# A Minibinder Interface with Inositol-1-monophosphatase

Target, inositol-1-monophosphatase: MSPELRVAVKAAKDAGAILKKHFHKNGNRVRYKAQGGPVSEVDLASNRLILRRLSDAFPDDHLLSEESDRAPLEIGDGATWIIDPLDGTTNYINGIPLFAVAIARIRKGIPELAVIYDPTHDELFTAEKGKGAYLNGKRIRVSKRSVAHGALFLAGRGYRNRDRETHRNIVTALELSMPYFRRLGTAAIMLAMVAAGRADGVILTGDKPWDTAAGVLLVREAGGKVTTYDGNPWLITSDDLVASNRVIHEKIVSTIRAERRKRKM

Starting minibinder, 79 residues: QDKRSVTFYLLLLIRYRPQGKDADELIDRLFEVVEKNKGDDKVDLAEMKKRLKAAYAGESDESDEEWQKLSAFALKYDQ

The predicted pose of the binder on its target:
Amino acid sequence: MSPELRVAVKAAKDAGAILKKHFHKNGNRVRYKAQGGPVSEVDLASNRLILRRLSDAFPDDHLLSEESDRAPLEIGDGATWIIDPLDGTTNYINGIPLFAVAIARIRKGIPELAVIYDPTHDELFTAEKGKGAYLNGKRIRVSKRSVAHGALFLAGRGYRNRDRETHRNIVTALELSMPYFRRLGTAAIMLAMVAAGRADGVILTGDKPWDTAAGVLLVREAGGKVTTYDGNPWLITSDDLVASNRVIHEKIVSTIRAERRKRKM
Amino acid sequence: QDKRSVTFYLLLLIRYRPQGKDADELIDRLFEVVEKNKGDDKVDLAEMKKRLKAAYAGESDESDEEWQKLSAFALKYDQ
Repeated sequence: MSPELRVAVKAAKDAGAILKKHFHKNGNRVRYKAQGGPVSEVDLASNRLILRRLSDAFPDDHLLSEESDRAPLEIGDGATWIIDPLDGTTNYINGIPLFAVAIARIRKGIPELAVIYDPTHDELFTAEKGKGAYLNGKRIRVSKRSVAHGALFLAGRGYRNRDRETHRNIVTALELSMPYFRRLGTAAIMLAMVAAGRADGVILTGDKPWDTAAGVLLVREAGGKVTTYDGNPWLITSDDLVASNRVIHEKIVSTIRAERRKRKM
Repeated sequence: QDKRSVTFYLLLLIRYRPQGKDADELIDRLFEVVEKNKGDDKVDLAEMKKRLKAAYAGESDESDEEWQKLSAFALKYDQ
């Protein structure tokens, strides 16, 4: 485990402990509404902890977070860390125990290090480029399930997608063509489920690199495949992605292409 | 060593969504890295930069595709 991964793992676990401490299974929404909604304070506490640990350990690296107010002015000459201190805010507020801390380190546009920590289940997903993907220190790989053998397909909501009708039609077509379908409400966890072989494919659109970059590396290091909706290589600037066990990847991409052609009519 | 890379500038644009002069400045700095690293490649950097600024600002129906294409181009020259 590299020094970078060691620091990131400890930061993610300590931030996850903050999230778990304030998580309420049966009434978060009612309690937070009555008290003016302290979820932003929990997000900010997770964010500050992670940023402090990474900046202390790697002062030459750049840090970007979903919760940062301003771009850094002058920092070192290292890689860029991107952080989502709480992925799955809607689940968190509503007492659904599916949320995570996501940390990725990017160099030359490529994710090189990934941490996704699920504090509710104490599941730590890690990867470094070329070193495989792990869950709680045990090697993980994507599944080999096919559509005919019970493939489980996942989808994000796509709320930032400019063409919500086309996205809805794509999800509907895939749901009708796959034996099982779920939306879990967190991009980071859905990508980790594909990397662990618990699910077999996922589509995401409108998510940002702090939601997806860690999961992309996890799926790749688990032997999976990641492309854009059109089947091209995913980049940190991509607006969409397909991640899968490889076995179902072409079925997903071809279905997306077919639905996009219908829209151009 | 340039402490600000193409990756970093692209992530700033994605994260903070600056507009106008602030966005133009980040794209200008991004293309300074590209120019430094392109070597002898024959590329119209002034045209590519203009197109990326227009795509970022959403000036046409194909801005999303243009953004993806030009950001991918710039990433080829990342340090």

The site combines nonpolar target residues, including Leu64, Ile82, Pro209, Trp210 and Ile236, with an acidic loop running from Ser65 to Gly78. The binder's first helix lies across these, while its fourth meets target Arg162 and the loop from Leu235 to Asp239. Every structure and outcome described here is computed rather than measured. Each candidate derives from the best design so far, called the parent.

## The first helix and the acidic loop

The first candidate is K3E/L12I/Y16E/W67D. Binder Lys3 touches target Asp77, Leu12 meets target Ala71, Tyr16 lies against target Leu64, Arg70 and Ala71, and Trp67 grazes target Thr237. With these edits in place, the binder is predicted to bind far worse. No reliable pose emerges, though added negative charge near an acidic loop is a plausible liability.

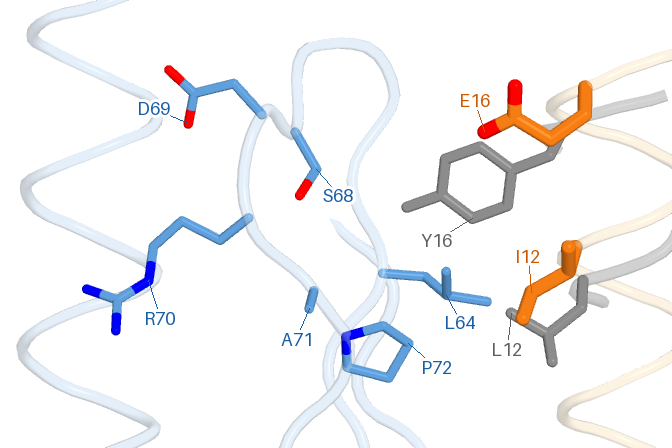
Binder edits Y16E/L12I near target Leu64, Arg70 and Ala71, with old side chains gray, new ones orange and target residues blue. The close-ups each come from a single predicted structure, whose polar contacts are dashed; the description keeps to bonds found in a majority of the models.

In T7M/L10Q/R15K/Q79A, the original Thr7 hydrogen-bonds to the target backbone at Gly109, and Arg15 does so at Ser65, Glu66 and Ser68. Binder Leu10 rests on target Thr237, and Gln79 brushes target Lys108. The variant is computed to reduce affinity sharply. Its placement is uncertain, so loss of those backbone bonds is only a possible cause.

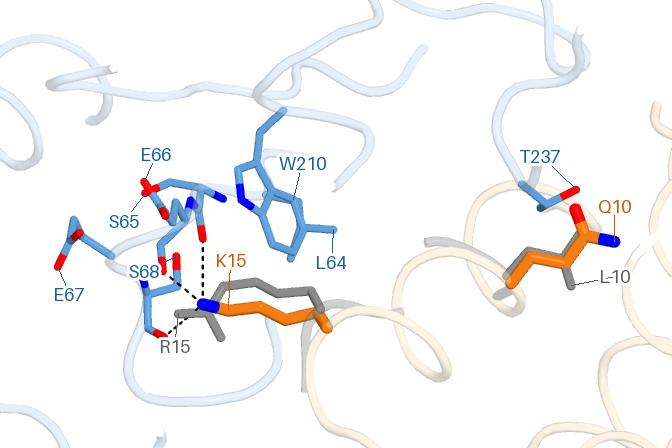
Binder edits R15K/L10Q near target Ser65, Glu66, Trp210 and Thr237.

R4P/L10R replaces Arg4, which forms a salt bridge with target Glu74, and Leu10, beside target Thr237. According to the prediction, the binder becomes far worse at holding the target. The complex is poorly defined, but proline cannot keep the salt bridge, and arginine may suit a packing position less than leucine.

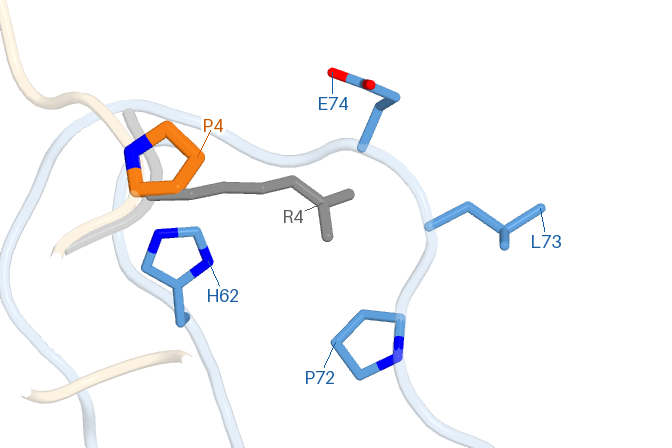
Binder edit R4P, laid onto the parent's pose, near target Leu73 and Glu74.

F8R/I14W alters Phe8, which sits against target His62 and Pro72, and Ile14, which meets target Pro209 and Thr237. With this pair, the binder is expected to bind worse. No dependable contacts can be read; either charge at position 8 or bulk at position 14 could be responsible.

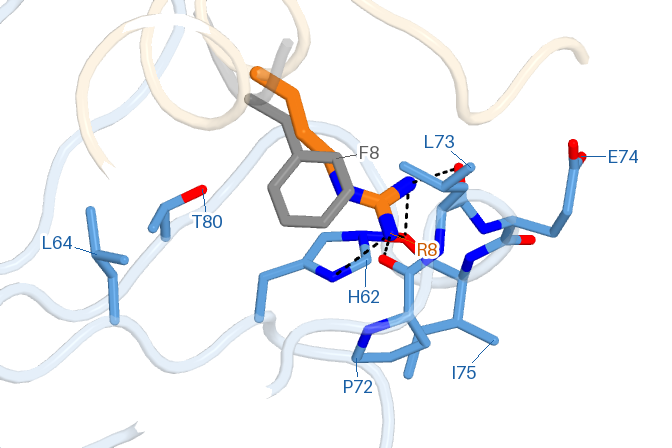
Binder edit F8R near target His62, Pro72 and Thr80.

F8A/L12R/P18K/Q19K changes Phe8 again, together with Leu12, beside target Ala71, and Pro18 and Gln19, which have no lasting target contact. In the modelled complex, this enhances affinity greatly, and the candidate becomes the parent.

Ala8 keeps the contact with target His62, and Arg12 reaches target Leu73. Lys18 forms a salt bridge with target Glu66 and leans on target Lys208, while Lys19 just reaches that glutamate. Binder Arg15 packs more broadly, although Tyr16 releases target Arg70. Positive charge probably complements the acidic loop, and removing a bulky ring and a helical proline may help the helix settle, but no edit can be credited alone.

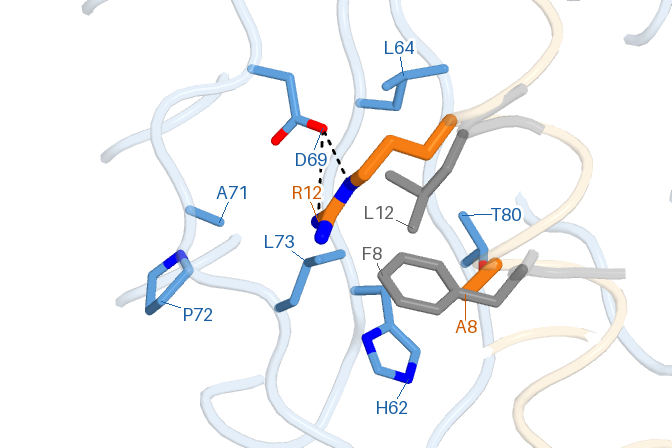
Binder edits L12R/F8A near target His62, Ala71 and Leu73.

## The rim of the interface

S5V/R29M changes Ser5, a loop residue without a stable target partner, and second-helix Arg29, which touches target Leu73. The prediction makes this binder far worse at holding the target. It has no well-defined pose, and the parent's contacts do not explain so large a loss.

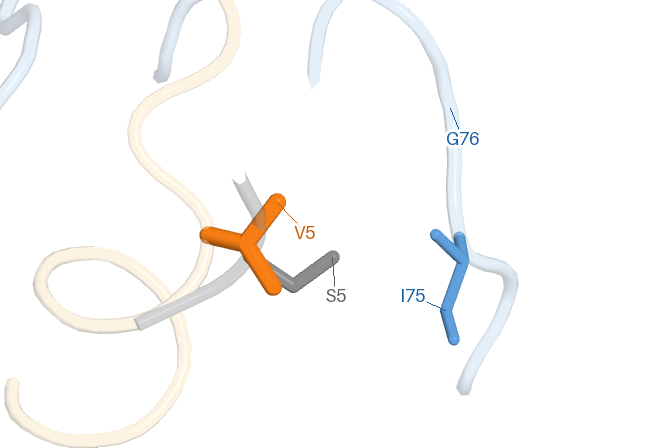
Binder edit S5V, laid onto the parent's pose, near target Ile75 and Gly76.

R4N/T7H/D64W/Q68E spans both contacting regions. Binder Arg4 now only skims target Gly76 and Asp77, while Thr7 nestles among target Ile106, Gly109 and Ile236. Asp64 pairs with target Arg162, and Gln68 hydrogen-bonds to target Asp239. The computed effect is a large drop in affinity. The new geometry is unresolved, but tryptophan cannot preserve the salt bridge, and Glu68 may repel the target aspartate.

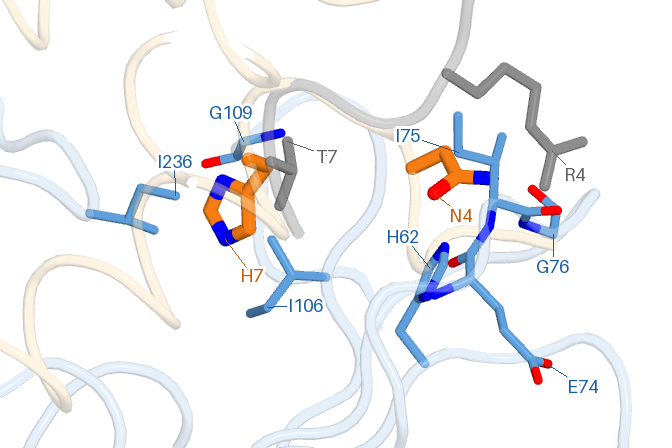
Binder edits T7H/R4N, laid onto the parent's pose, near target Gly76, Ile106 and Gly109.

## The nonpolar patch and its flanks

In A8D/I14M/R15K/E59K, the parent's Ala8 meets target His62, and Ile14 meets target Pro209, Trp210 and Thr237. Binder Arg15 hydrogen-bonds to the backbone of target Ser65, and Glu59 makes a backbone hydrogen bond with target Arg162. With these edits, predicted binding is worse. Asp8 gains a hydrogen bond to target Thr80, Met14 exchanges target Trp210 for Ile236, and Lys15 still bonds to the loop backbone, but Lys59 disengages. That loss, or the cost of shielding Asp8 from water, may outweigh the new bonds.

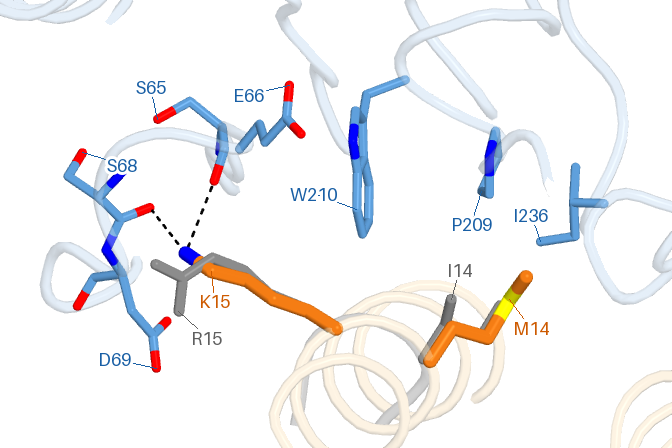
Binder edits R15K/I14M near target Ser65, Pro209, Trp210 and Ile236.

A8L/L26S/Q68F/S71N replaces residues touching target His62, Leu73, Asp239 and Thr237, respectively. The variant is predicted to be strongly affinity-reducing. No trustworthy arrangement results; Leu8 may crowd its site, and the Phe68 side chain cannot hydrogen-bond as glutamine does.

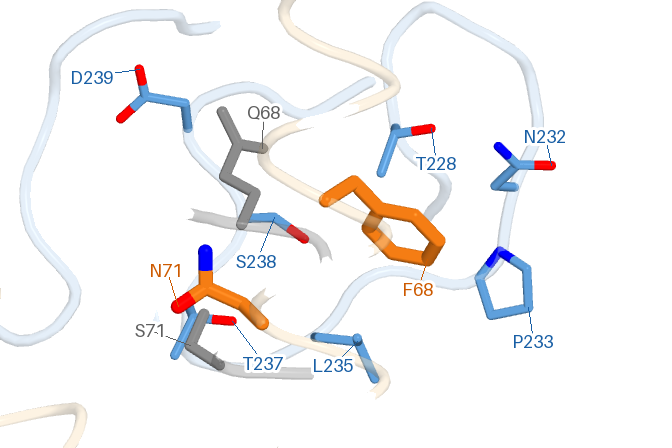
Binder edits Q68F/S71N near target Thr237, Ser238 and Asp239.

L11V/I14E/R15H/A72L involves Leu11, seated among target Thr80, Ile82, Pro209 and Ile236, and Ile14 and Arg15, both against target Trp210. Binder Ala72 lightly contacts target Leu235 and Thr237. According to the prediction, the binder holds the target far less well. Its position is indeterminate, but placing a carboxylate at position 14, against largely nonpolar surface, is likely to be costly.

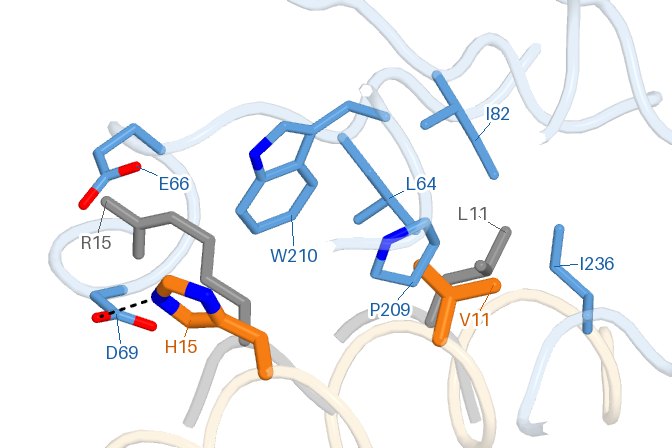
Binder edits R15H/L11V near target Leu64, Ile82, Pro209 and Trp210.

L11Y/K18D/D64E/D78Q changes the same leucine, the salt-bridge partners of target Glu66 and Arg162, and Asp78, beside target Lys108. So edited, the binder is expected to bind far worse. No convincing pose is found. Tyrosine may be too large for the leucine's place, and Asp18 would face a like charge in target Glu66.

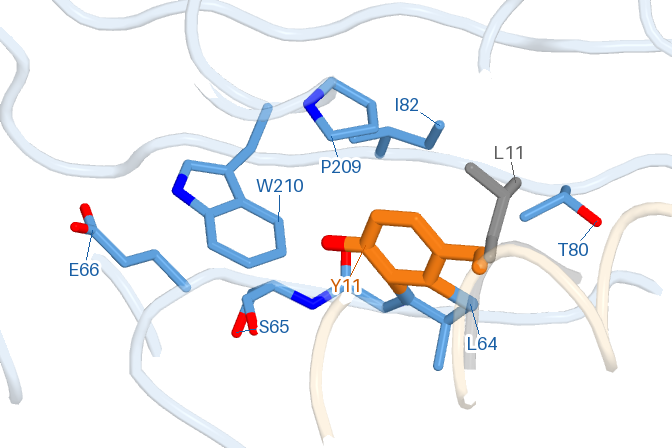
Binder edit L11Y near target Thr80, Ile82 and Pro209.

L11I/L26M exchanges Leu11, in the nonpolar patch, and Leu26, against target Leu73. In the modelled complex, the change is roughly affinity-neutral, and the parent is retained. Ile11 contacts target Leu64, Ile82, Trp210 and Ile236, while Met26 loses regular contact. The patch apparently accepts another aliphatic side chain of the same size.

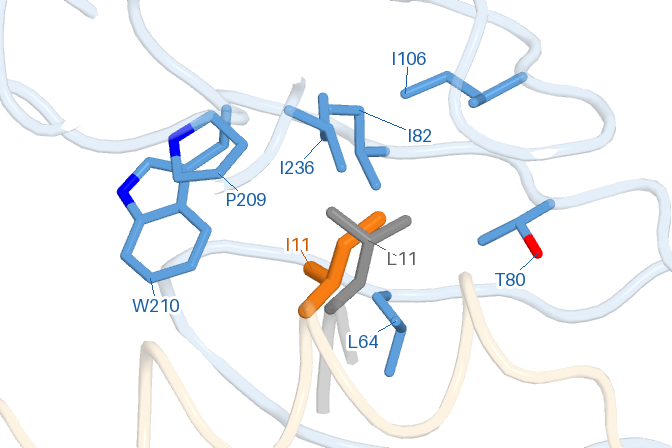
Binder edit L11I near target Leu64, Ile82, Trp210 and Ile236.

In D2L/T7M/A8T/S60I, the original Asp2 has no settled partner, Thr7 bonds to the backbone of target Gly109, Ala8 meets target His62, and Ser60 grazes target Arg162. The predicted hold on the target is far weaker. Leu2 reaches target Glu74 and Ile75, but Met7 lacks the hydrogen bond, Thr8 scarcely meets target His62, and Ile60 makes no lasting contact. Binder Leu11, Arg15 and Leu26 also lose packing, suggesting that larger residues at positions 7 and 8 unsettle the helix.

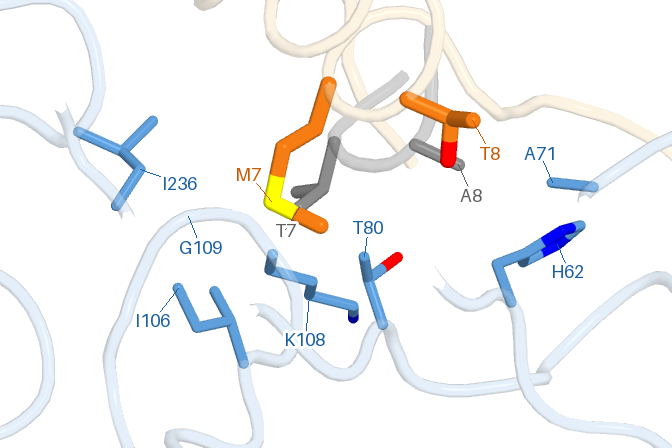
Binder edits T7M/A8T near target His62, Ile106 and Gly109.

## Around target Glu66 and Trp210

R15L/S71L replaces Arg15, which lies against target Leu64, Ser68, Asp69 and Trp210 and bonds to the loop backbone, and Ser71, on target Thr237. With both leucines in place, the binder is predicted to bind better, and it becomes the parent.

Leu15 gives up the hydrogen bond and fits against target Leu64, Glu66, Asp69 and Trp210, while Leu71 stays on target Thr237. Binder Lys19 and Gln68 gain hydrogen bonds to the target backbone at Glu66 and Thr237, respectively, although binder Leu11 loses some packing. Leucine may cover these surfaces without the cost of burying a polar group, but the two edits' contributions cannot be separated.

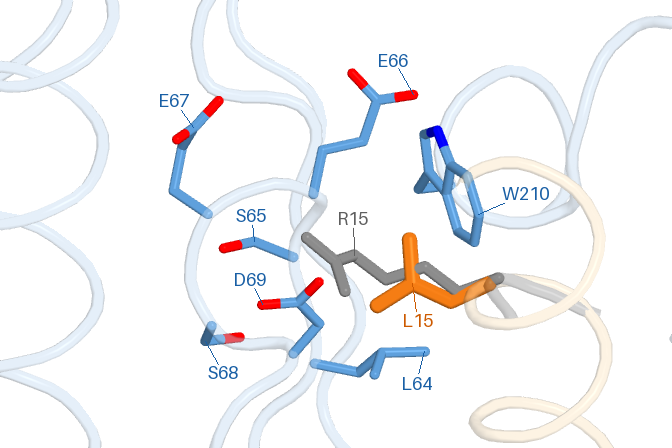
Binder edit R15L near target Leu64, Glu66, Asp69 and Trp210.

Y9N/L15K/K18P/K19Q changes Tyr9, which hydrogen-bonds to the target backbone at Leu73 and Ile75, along with Leu15, Lys18 and Lys19, all touching target Glu66. The variant is computed to lower affinity greatly. It cannot be placed with confidence, but restoring Pro18 and Gln19 removes charges facing the acidic loop, and Lys15 may suit the nonpolar surface poorly.

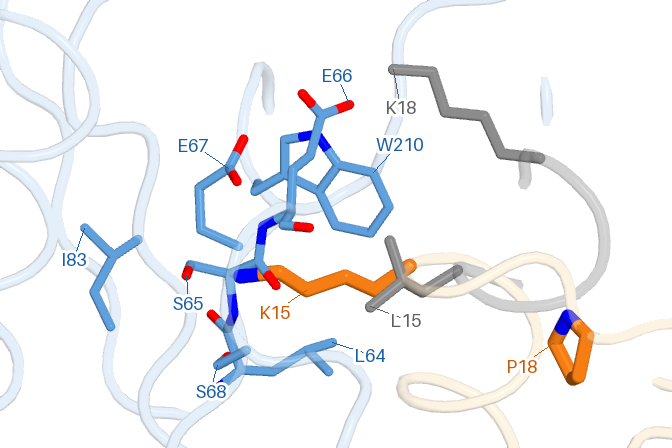
Binder edits L15K/K18P, laid onto the parent's pose, near target Leu64, Glu66 and Trp210.

## The whole interface

The best design carries F8A/L12R/R15L/P18K/Q19K/S71L. Its interface is confidently modelled, and it is predicted to bind far better than the starting design.

Final minibinder: QDKRSVTAYLLRLILYRKKGKDADELIDRLFEVVEKNKGDDKVDLAEMKKRLKAAYAGESDESDEEWQKLLAFALKYDQ

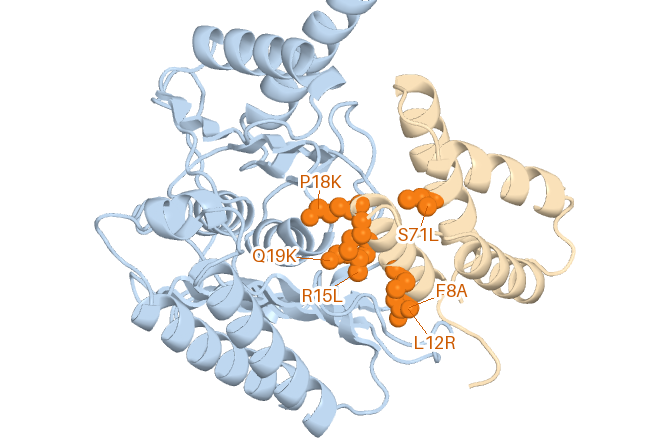
The final complex, with the target pale blue, the binder pale orange and side chains that differ from the start as orange spheres.

Because the edits come in groups, preferences at single positions remain inferences. The predictions favor a first helix with medium-sized aliphatic residues at binder positions 10, 11, 14 and 15, covering target Leu64, Pro209, Trp210 and Thr237. Beside these they favor a small residue at position 8, and Thr7 and Tyr9 for hydrogen bonds to the target backbone. Basic residues at binder positions 12, 18 and 19 suit the acidic loop. On the fourth helix, the favored design keeps Asp64 opposite target Arg162, a hydrogen-bonding Gln68, and leucines at positions 71 and 75 against the target's Leu235 to Thr237 stretch.

The predictions disfavor combinations that put acidic residues on the first helix's contact face, enlarge Thr7 or Ala8, place aromatic rings at binder positions 11 or 14, or remove the side chains that pair with target Glu66 and Arg162.